# Fitting a helical minibinder to a DUF6883 domain

This site asks a binder to cover greasy surface while accommodating the charged and hydrogen-bonding groups scattered through it. The target, a DUF6883 domain-containing protein from unclassified Stygiobacter, presents aromatic and aliphatic side chains on its strands, mixed with lysine and glutamate, and adds more from nearby helices and loops.

Target sequence: MRIPNSDSAFISKNKISDYLFSLSHPIGRHKASFFLKYGFDSSSVEFMIDQLKSLISDNDFVEKLENNFGTKYVITGFVNSPTGNEIELVTVWFVEKGEDMPYFVTAYPKRK

Starting minibinder, 75 residues: DEEERRERERRSRQFMGMIQFLREDFEEAREEGELSEEAIEEIAMELEDVVLMFGGFTPEERAIVQAFRRRIASQ

Structure prediction before any mutation:
């Protein structure tokens, strides 16, 4: 099944640019190295947001967990890179209890 | 401003929710004897992802993260 309300999902532009695509962030730079290798940078933030929204619209979630704060969804799928590659990502989303909008948490490459 | 306060509270609840999932995953793996070195590294990386995306703003949230870091490191 799909994550509910995928069309209204929220992805913070600043989190994409400052965390996923920035080599200057002391914690996130290893993750940024992967995305930069495939041509993502600060000019592709909106492209990445569009790719992530398509990913969760087009793929069933592979995990759904609930706790007192809300629901975690894990969705694996492919995004297109600016260099024309297909990259398989694991994406994590959170829906707060009593709310409808999924919030983007993180994404990382799927391992073999 | 009240809108800014509401957003910080939302972020805090999202942080707490994600931390709780990660803590449960860690403790379940520990109880089942499935905490390999790779699993410990993955959980530590996931903790830092959650901290980066949501948390680290209040002294309470910082203390929760520090306690979990120590618990992971003690394995």

Every structure and binding outcome here is computed, and none has been measured. Each round makes one or more swaps in the incumbent, the best design so far. Swapped residues always belong to the binder.

## Round 1

Binder Phe21 lies against target Leu65, Glu66, Asn67, Thr71, Lys72 and Phe94. Binder Leu52 meets target Tyr19 and His25 and makes a backbone hydrogen bond to Lys15, while binder Phe54 touches target Val105. What does p.Phe21Ser/p.Leu52Tyr/p.Phe54Tyr do?

Result: Predicted binding is reduced, and the starting design stays. The variant cannot be placed reliably on the target. Losing the Phe21 ring is a plausible cause, but the swaps are not separated.

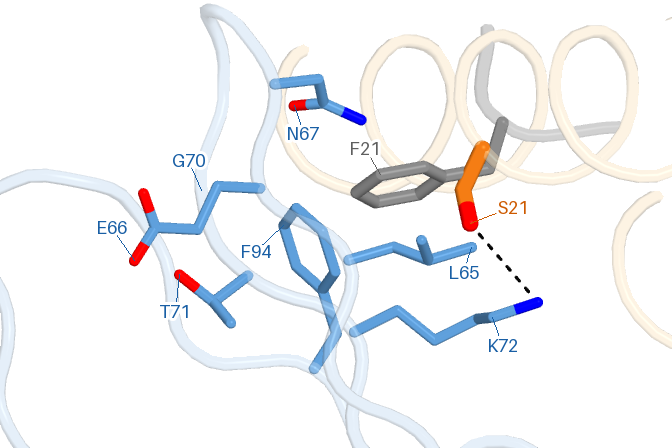
Swap p.Phe21Ser, with the old side chain gray, the new one orange, and target residues including Leu65, Lys72 and Phe94 blue. The close-ups each come from a single predicted structure, whose polar contacts are dashed; a bond that most other predictions lack is treated as absent in the text.

## Round 2

In the binder's first helix, Arg10 rests against target Tyr103. How does p.Arg10Gly fare?

Result: It comes out behind in the prediction and is dropped. Gly10 only grazes target Glu96, and binder Asp49 loses its hydrogen bond to target Thr106. Glycine gives up the tyrosine contact and may also loosen the helix.

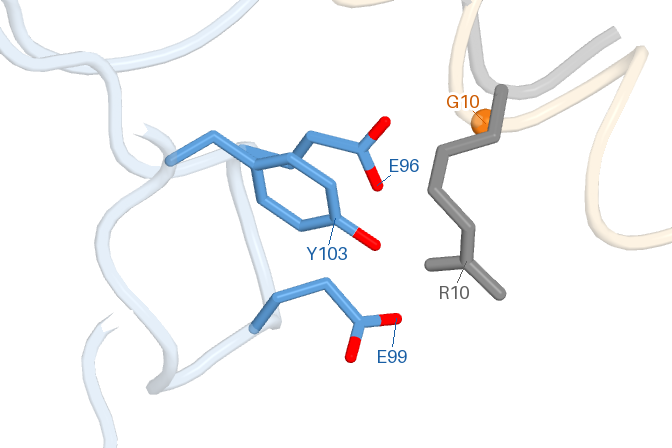
Swap p.Arg10Gly beside target Glu96, Glu99 and Tyr103.

## Round 3

One turn along, binder Gln14 contacts target Phe94 and Tyr103. What follows from p.Gln14His?

Result: Predicted binding is essentially unchanged, so the incumbent stays. His14 keeps both aromatic neighbours and also touches target Glu96. Its polar ring appears to be an adequate substitute for the amide.

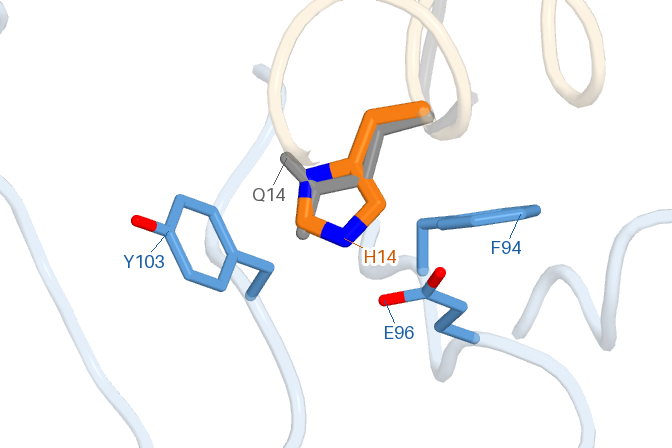
Swap p.Gln14His with target Phe94, Glu96 and Tyr103.

## Round 4

Binder Met18 extends from the first helix to target Lys72, Phe94 and Val105. What is the effect of p.Met18Ile?

Result: The swap is predicted to be very harmful and is discarded. No dependable complex emerges. Isoleucine is also hydrophobic, so shape probably matters: it branches near the backbone and lacks methionine's flexible reach.

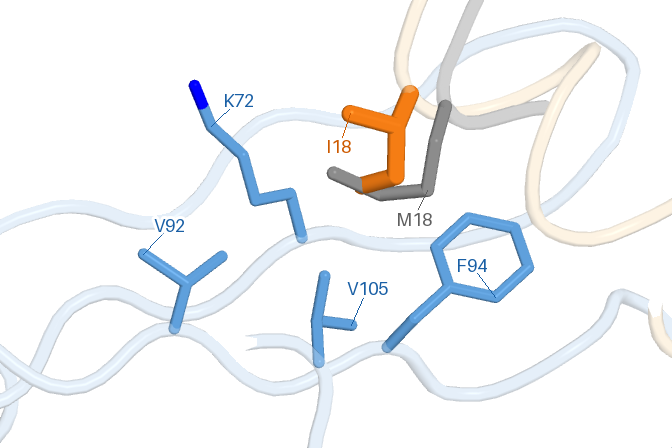
Swap p.Met18Ile among target Lys72, Val92, Phe94 and Val105.

## Round 5

With binder Met18 still against target Lys72, Phe94 and Val105, how does p.Met18Ala compare?

Result: It falls far behind the incumbent in the prediction, with no reliable placement. Alanine's methyl group is presumably too short to fill the space, which again suggests a need for reach.

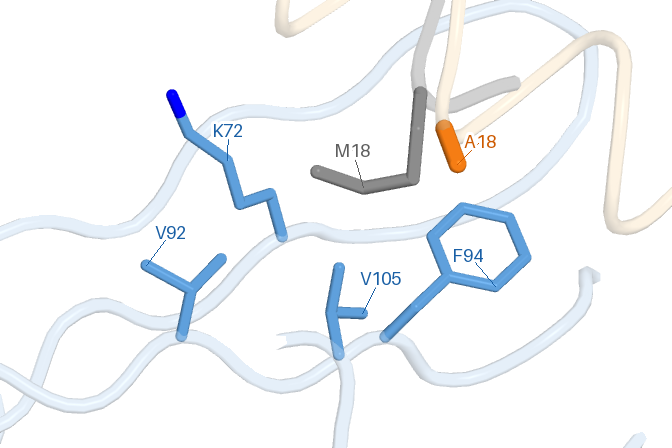
Swap p.Met18Ala among target Lys72, Val92, Phe94 and Val105.

## Round 6

Binder Arg10 touches target Tyr103, binder Met18 meets target Lys72, Phe94 and Val105, and binder Glu46 skims target Tyr108. What happens with p.Arg10Met/p.Met18Val/p.Glu46Met?

Result: Predicted binding is greatly reduced, and the incumbent holds. The new contacts are uncertain. Short, branched valine fits the earlier pattern at position 18, although the other swaps may contribute.

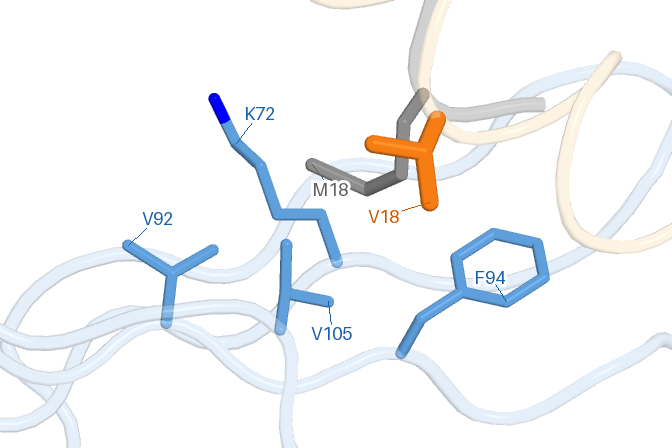
Swap p.Met18Val among target Lys72, Val92, Phe94 and Val105.

## Round 7

In the binder's second helix, Met53 contacts target Lys15, Tyr19, Phe104 and Val105, with a backbone hydrogen bond to Lys15. What does p.Met53Ser do?

Result: It is predicted to be harmless, but is not adopted. Ser53 hydrogen-bonds to the backbone of target Val105. Binder Gln14 gains a hydrogen bond to target Glu96, while binder Leu52 loses its bond to target Lys15. The new polar contacts may offset the lost packing.

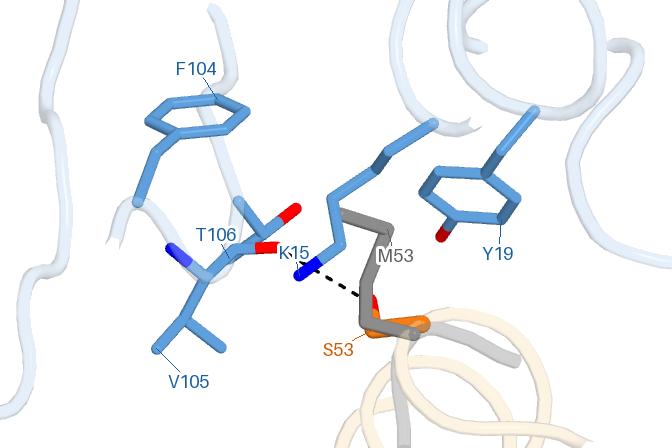
Swap p.Met53Ser near target Lys15, Tyr19, Phe104 and Val105.

## Round 8

Binder Leu52 leans on target Tyr19 and His25 and makes a backbone hydrogen bond to Lys15. Where does p.Leu52Gly leave the design?

Result: Predicted binding is improved, and this variant becomes the incumbent. Gly52 only brushes those target residues, so the contacts do not explain the gain. Removing bulk may let the end of the second helix settle more comfortably.

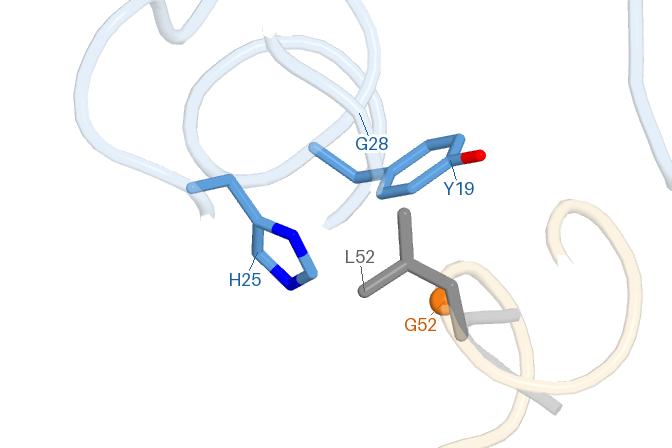
Swap p.Leu52Gly beside target Tyr19, His25 and Gly28.

## Round 9

Binder Gln20, in the first helix, touches target Asn67, and binder Arg69, in the third, just reaches target Ile27. How does p.Gln20Arg/p.Arg69Gln fare?

Result: The pair comes out behind in the prediction and is dropped. Arg20 contacts target Phe69 as well as Asn67, while binder Gln69 has no lasting partner. These contacts offer no clear explanation for the loss.

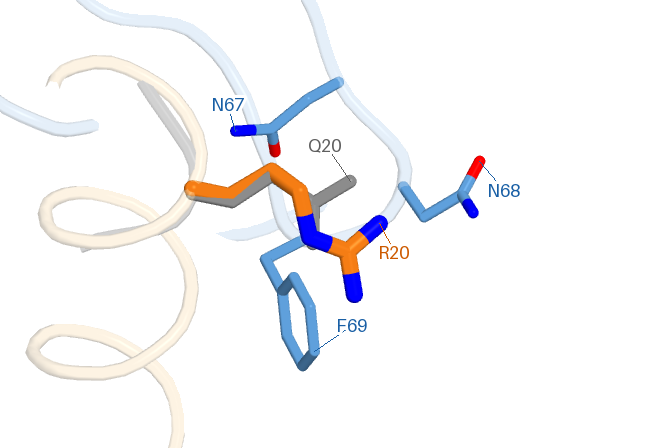
Swap p.Gln20Arg with target Asn67, Asn68 and Phe69.

## Round 10

Binder Phe21 spans target Leu65, Glu66, Asn67, Thr71, Lys72 and Phe94. What comes of p.Phe21Met?

Result: The swap is predicted to be harmful, so Phe21 stays. Met21 keeps the other contacts but misses target Phe94, and a new salt bridge from binder Glu46 to target Lys72 does not make up the difference. A broad aromatic ring probably covers these strands better than a thin chain.

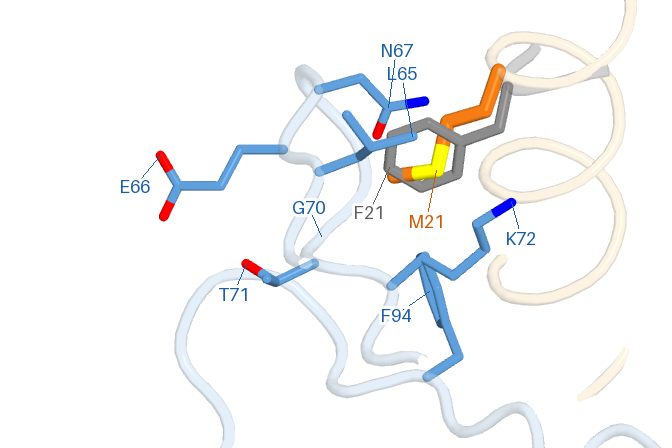
Swap p.Phe21Met with target Leu65, Asn67, Lys72 and Phe94.

## Round 11

Binder Met16 touches target Phe69, the backbone of binder Gly17 hydrogen-bonds to target Asn67, and binder Met18 meets target Lys72, Phe94 and Val105. What does p.Met16Ile/p.Gly17Gln/p.Met18Asp do?

Result: Predicted binding is sharply reduced, and the set is discarded. No trustworthy arrangement is found. Aspartate may bury a charge against nonpolar surface, and glutamine may crowd a close backbone approach, but neither is tested alone.

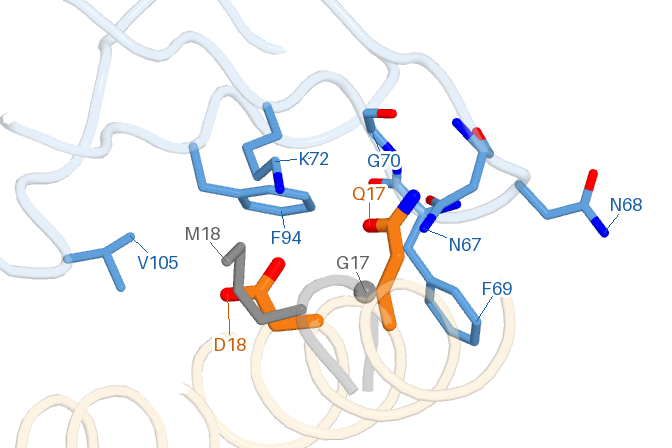
Swaps p.Gly17Gln/p.Met18Asp, laid onto the earlier design's pose, near target Asn67, Phe69, Lys72, Phe94 and Val105.

## Round 12

In the second helix, binder Glu48 lies against target Ile27, and binder Met53 against target Lys15, Tyr19, Phe104 and Val105. How does p.Glu48Asp/p.Met53Ala compare?

Result: It comes out far ahead in the prediction and becomes the incumbent. Asp48 skims target Tyr19 and Ile27, and binder Ala53 rests on that tyrosine. Binder Gln14 gains a hydrogen bond to target Glu96, and binder Asp49 a backbone hydrogen bond to target Tyr19. Shorter side chains may allow closer seating, though the credit belongs to the pair.

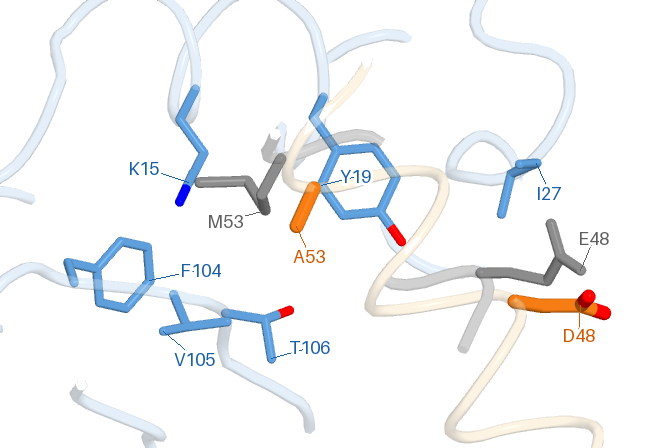
Swaps p.Glu48Asp/p.Met53Ala near target Lys15, Tyr19, Ile27 and Val105.

## Round 13

Binder Asp49 forms a salt bridge with target Lys31 and hydrogen-bonds to Tyr19 and Thr106. Binder Glu32 and Ser36 have no regular target partners. What follows from p.Glu32Ser/p.Ser36Thr/p.Asp49Asn?

Result: The set is predicted to be very harmful and is dropped. Asn49 makes only a hydrogen bond to target Lys31, and the other swapped positions stay out of contact. A neutral amide cannot form the salt bridge, which may unravel the surrounding network.

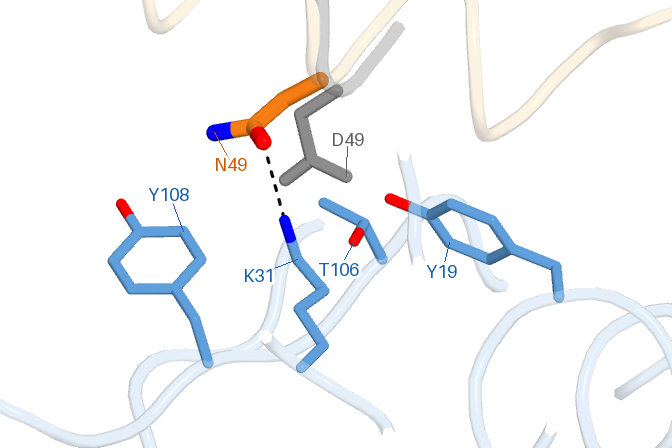
Swap p.Asp49Asn with target Tyr19, Lys31 and Thr106.

## Round 14

Binder Gln14 now touches target Phe94, Glu96 and Tyr103 and hydrogen-bonds to the glutamate. Binder Asp1, at the chain's start, and Ile64, in the third helix, lack lasting target contacts. What is the effect of p.Asp1Ser/p.Gln14His/p.Ile64Val?

Result: Predicted binding is improved, and all three swaps enter the incumbent. His14 preserves glutamine's interactions, Ser1 and Val64 remain off the interface, and binder Phe21 picks up contact with target Thr71. Histidine alone is neutral in round 3, so the gain may reflect the accompanying swaps or the changed background.

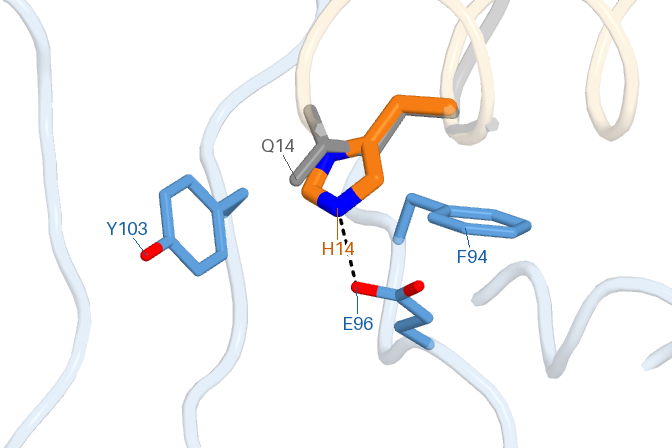
Swap p.Gln14His beside target Phe94, Glu96 and Tyr103.

## Round 15

Binder Arg13 forms a salt bridge with target Glu96, and binder Phe21 covers the target patch around Leu65, Lys72 and Phe94. How does p.Arg13Met/p.Phe21Glu fare?

Result: It lands far behind the incumbent in the prediction, without a credible bound arrangement. Methionine cannot keep the salt bridge, and glutamate puts a charge where a ring lay, so both probably cost something.

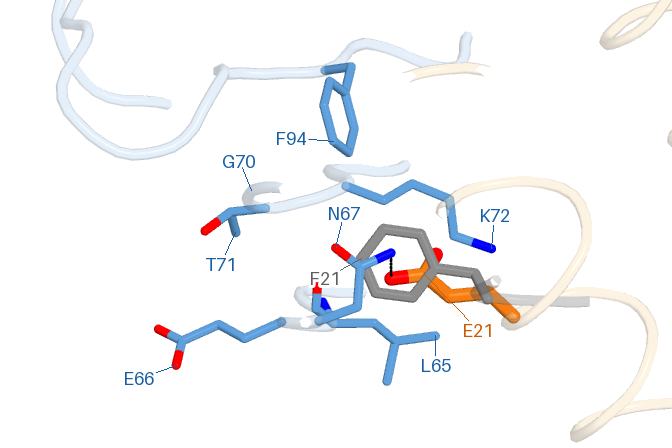
Swap p.Phe21Glu with target Leu65, Glu66, Lys72 and Phe94.

## Round 16

Binder Asp49 links target Tyr19, Lys31 and Thr106, while binder Ser36, in a loop, and Gln66, in the third helix, make no persistent target contact. What happens with p.Ser36Thr/p.Asp49Asn/p.Gln66Glu?

Result: Predicted binding is greatly reduced, and the incumbent stays. Of the new residues, only Asn49 engages the target, hydrogen-bonding to Lys31, although binder Ala53 gains contact with target Val105. The lost carboxylate is again suspect, but p.Ser36Thr is also shared with round 13.

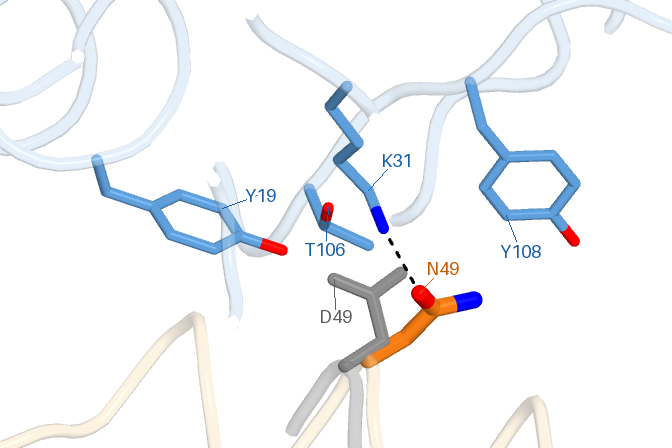
Swap p.Asp49Asn near target Tyr19, Lys31, Thr106 and Tyr108.

## Round 17

Binder Ala29, in the first helix, has no regular target partner, while binder Asp49 bonds to target Tyr19, Lys31 and Thr106. What does p.Ala29Leu/p.Asp49Asn do?

Result: The pair is predicted to be harmful and is dropped. Leu29 stays off the interface. Asn49 hydrogen-bonds to target Lys31 and keeps the backbone bond to Tyr19. Binder Gly52 adds a backbone hydrogen bond to target His25, and binder Ala53 reaches target Val105, perhaps softening the loss. A setback without p.Ser36Thr strengthens the inference that the charge at position 49 matters.

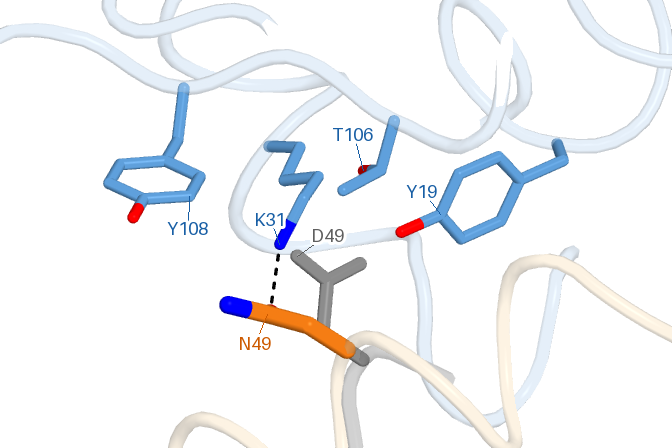
Swap p.Asp49Asn beside target Tyr19, Lys31 and Thr106.

## Round 18

Binder Arg10 lies along target Tyr103 and hydrogen-bonds to it, while binder Asp48 brushes target Tyr19 and Ile27. How does p.Arg10Tyr/p.Asp48Val compare?

Result: It comes out far behind in the prediction and is discarded, its placement unresolved. Tyrosine may not reproduce arginine's flexible reach, and valine is a poor helix former, but their effects cannot be separated.

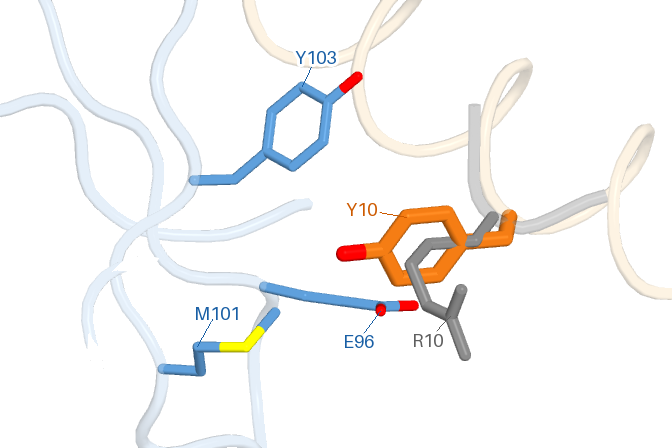
Swap p.Arg10Tyr with target Glu96, Met101 and Tyr103.

## Round 19

Binder Ile43 and Met45, in the second helix, and Gly55, in the following loop, make no sustained target contact. What comes of p.Ile43Val/p.Met45Arg/p.Gly55Ser?

Result: Predicted binding is severely reduced, and the incumbent holds. No reliable complex is obtained, and direct contacts do not explain why. The swaps may disturb the binder's own packing or the turn after its second helix.

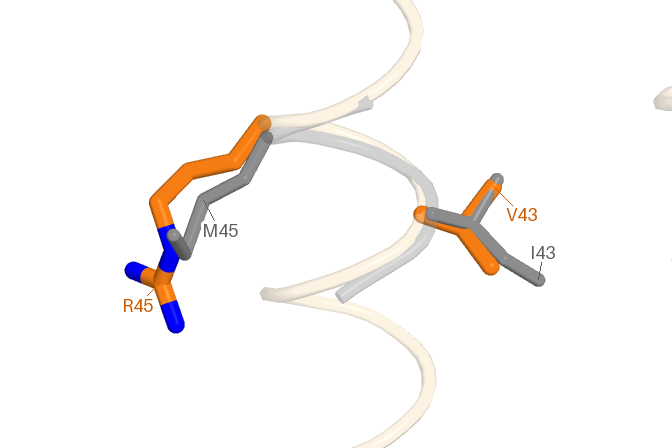
Swaps p.Ile43Val/p.Met45Arg, laid onto the earlier design's pose, with no target residue close enough to draw.

## The final design

The overall best is the incumbent from round 14, carrying p.Asp1Ser/p.Gln14His/p.Glu48Asp/p.Leu52Gly/p.Met53Ala/p.Ile64Val. It comes out far ahead of the start in the prediction, with a confidently modelled interface.

Final sequence: SEEERRERERRSRHFMGMIQFLREDFEEAREEGELSEEAIEEIAMELDDVVGAFGGFTPEERAVVQAFRRRIASQ

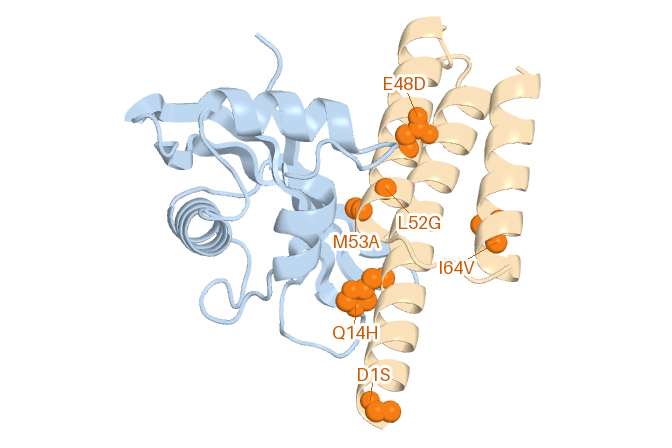
The whole final complex, with the target pale blue, the binder pale orange and side chains that differ from the start as orange spheres.

## What this target wants

On the binder's first helix, the predictions favor a long, unbranched hydrophobic side chain at Met18 and an aromatic ring at Phe21, both reaching target Phe94. Single swaps support these choices, as well as Arg10 against target Tyr103. Position 14 accepts glutamine or histidine. Binder Arg13, Met16 and Gly17 engage target Glu96, Phe69 and Asn67 respectively, though none is tested alone.

On the second helix, they favor a carboxylate at Asp49, joining target Tyr19, Lys31 and Thr106. Its binder neighbours do best small: glycine at 52, and aspartate at 48 together with alanine at 53.

The predictions argue against shortening or branching binder Met18, removing the Phe21 ring, giving up Arg10 or neutralizing Asp49. They also favor caution at binder positions 43, 45 and 55, where a combined change is very costly even though the original residues have no steady hold on the target.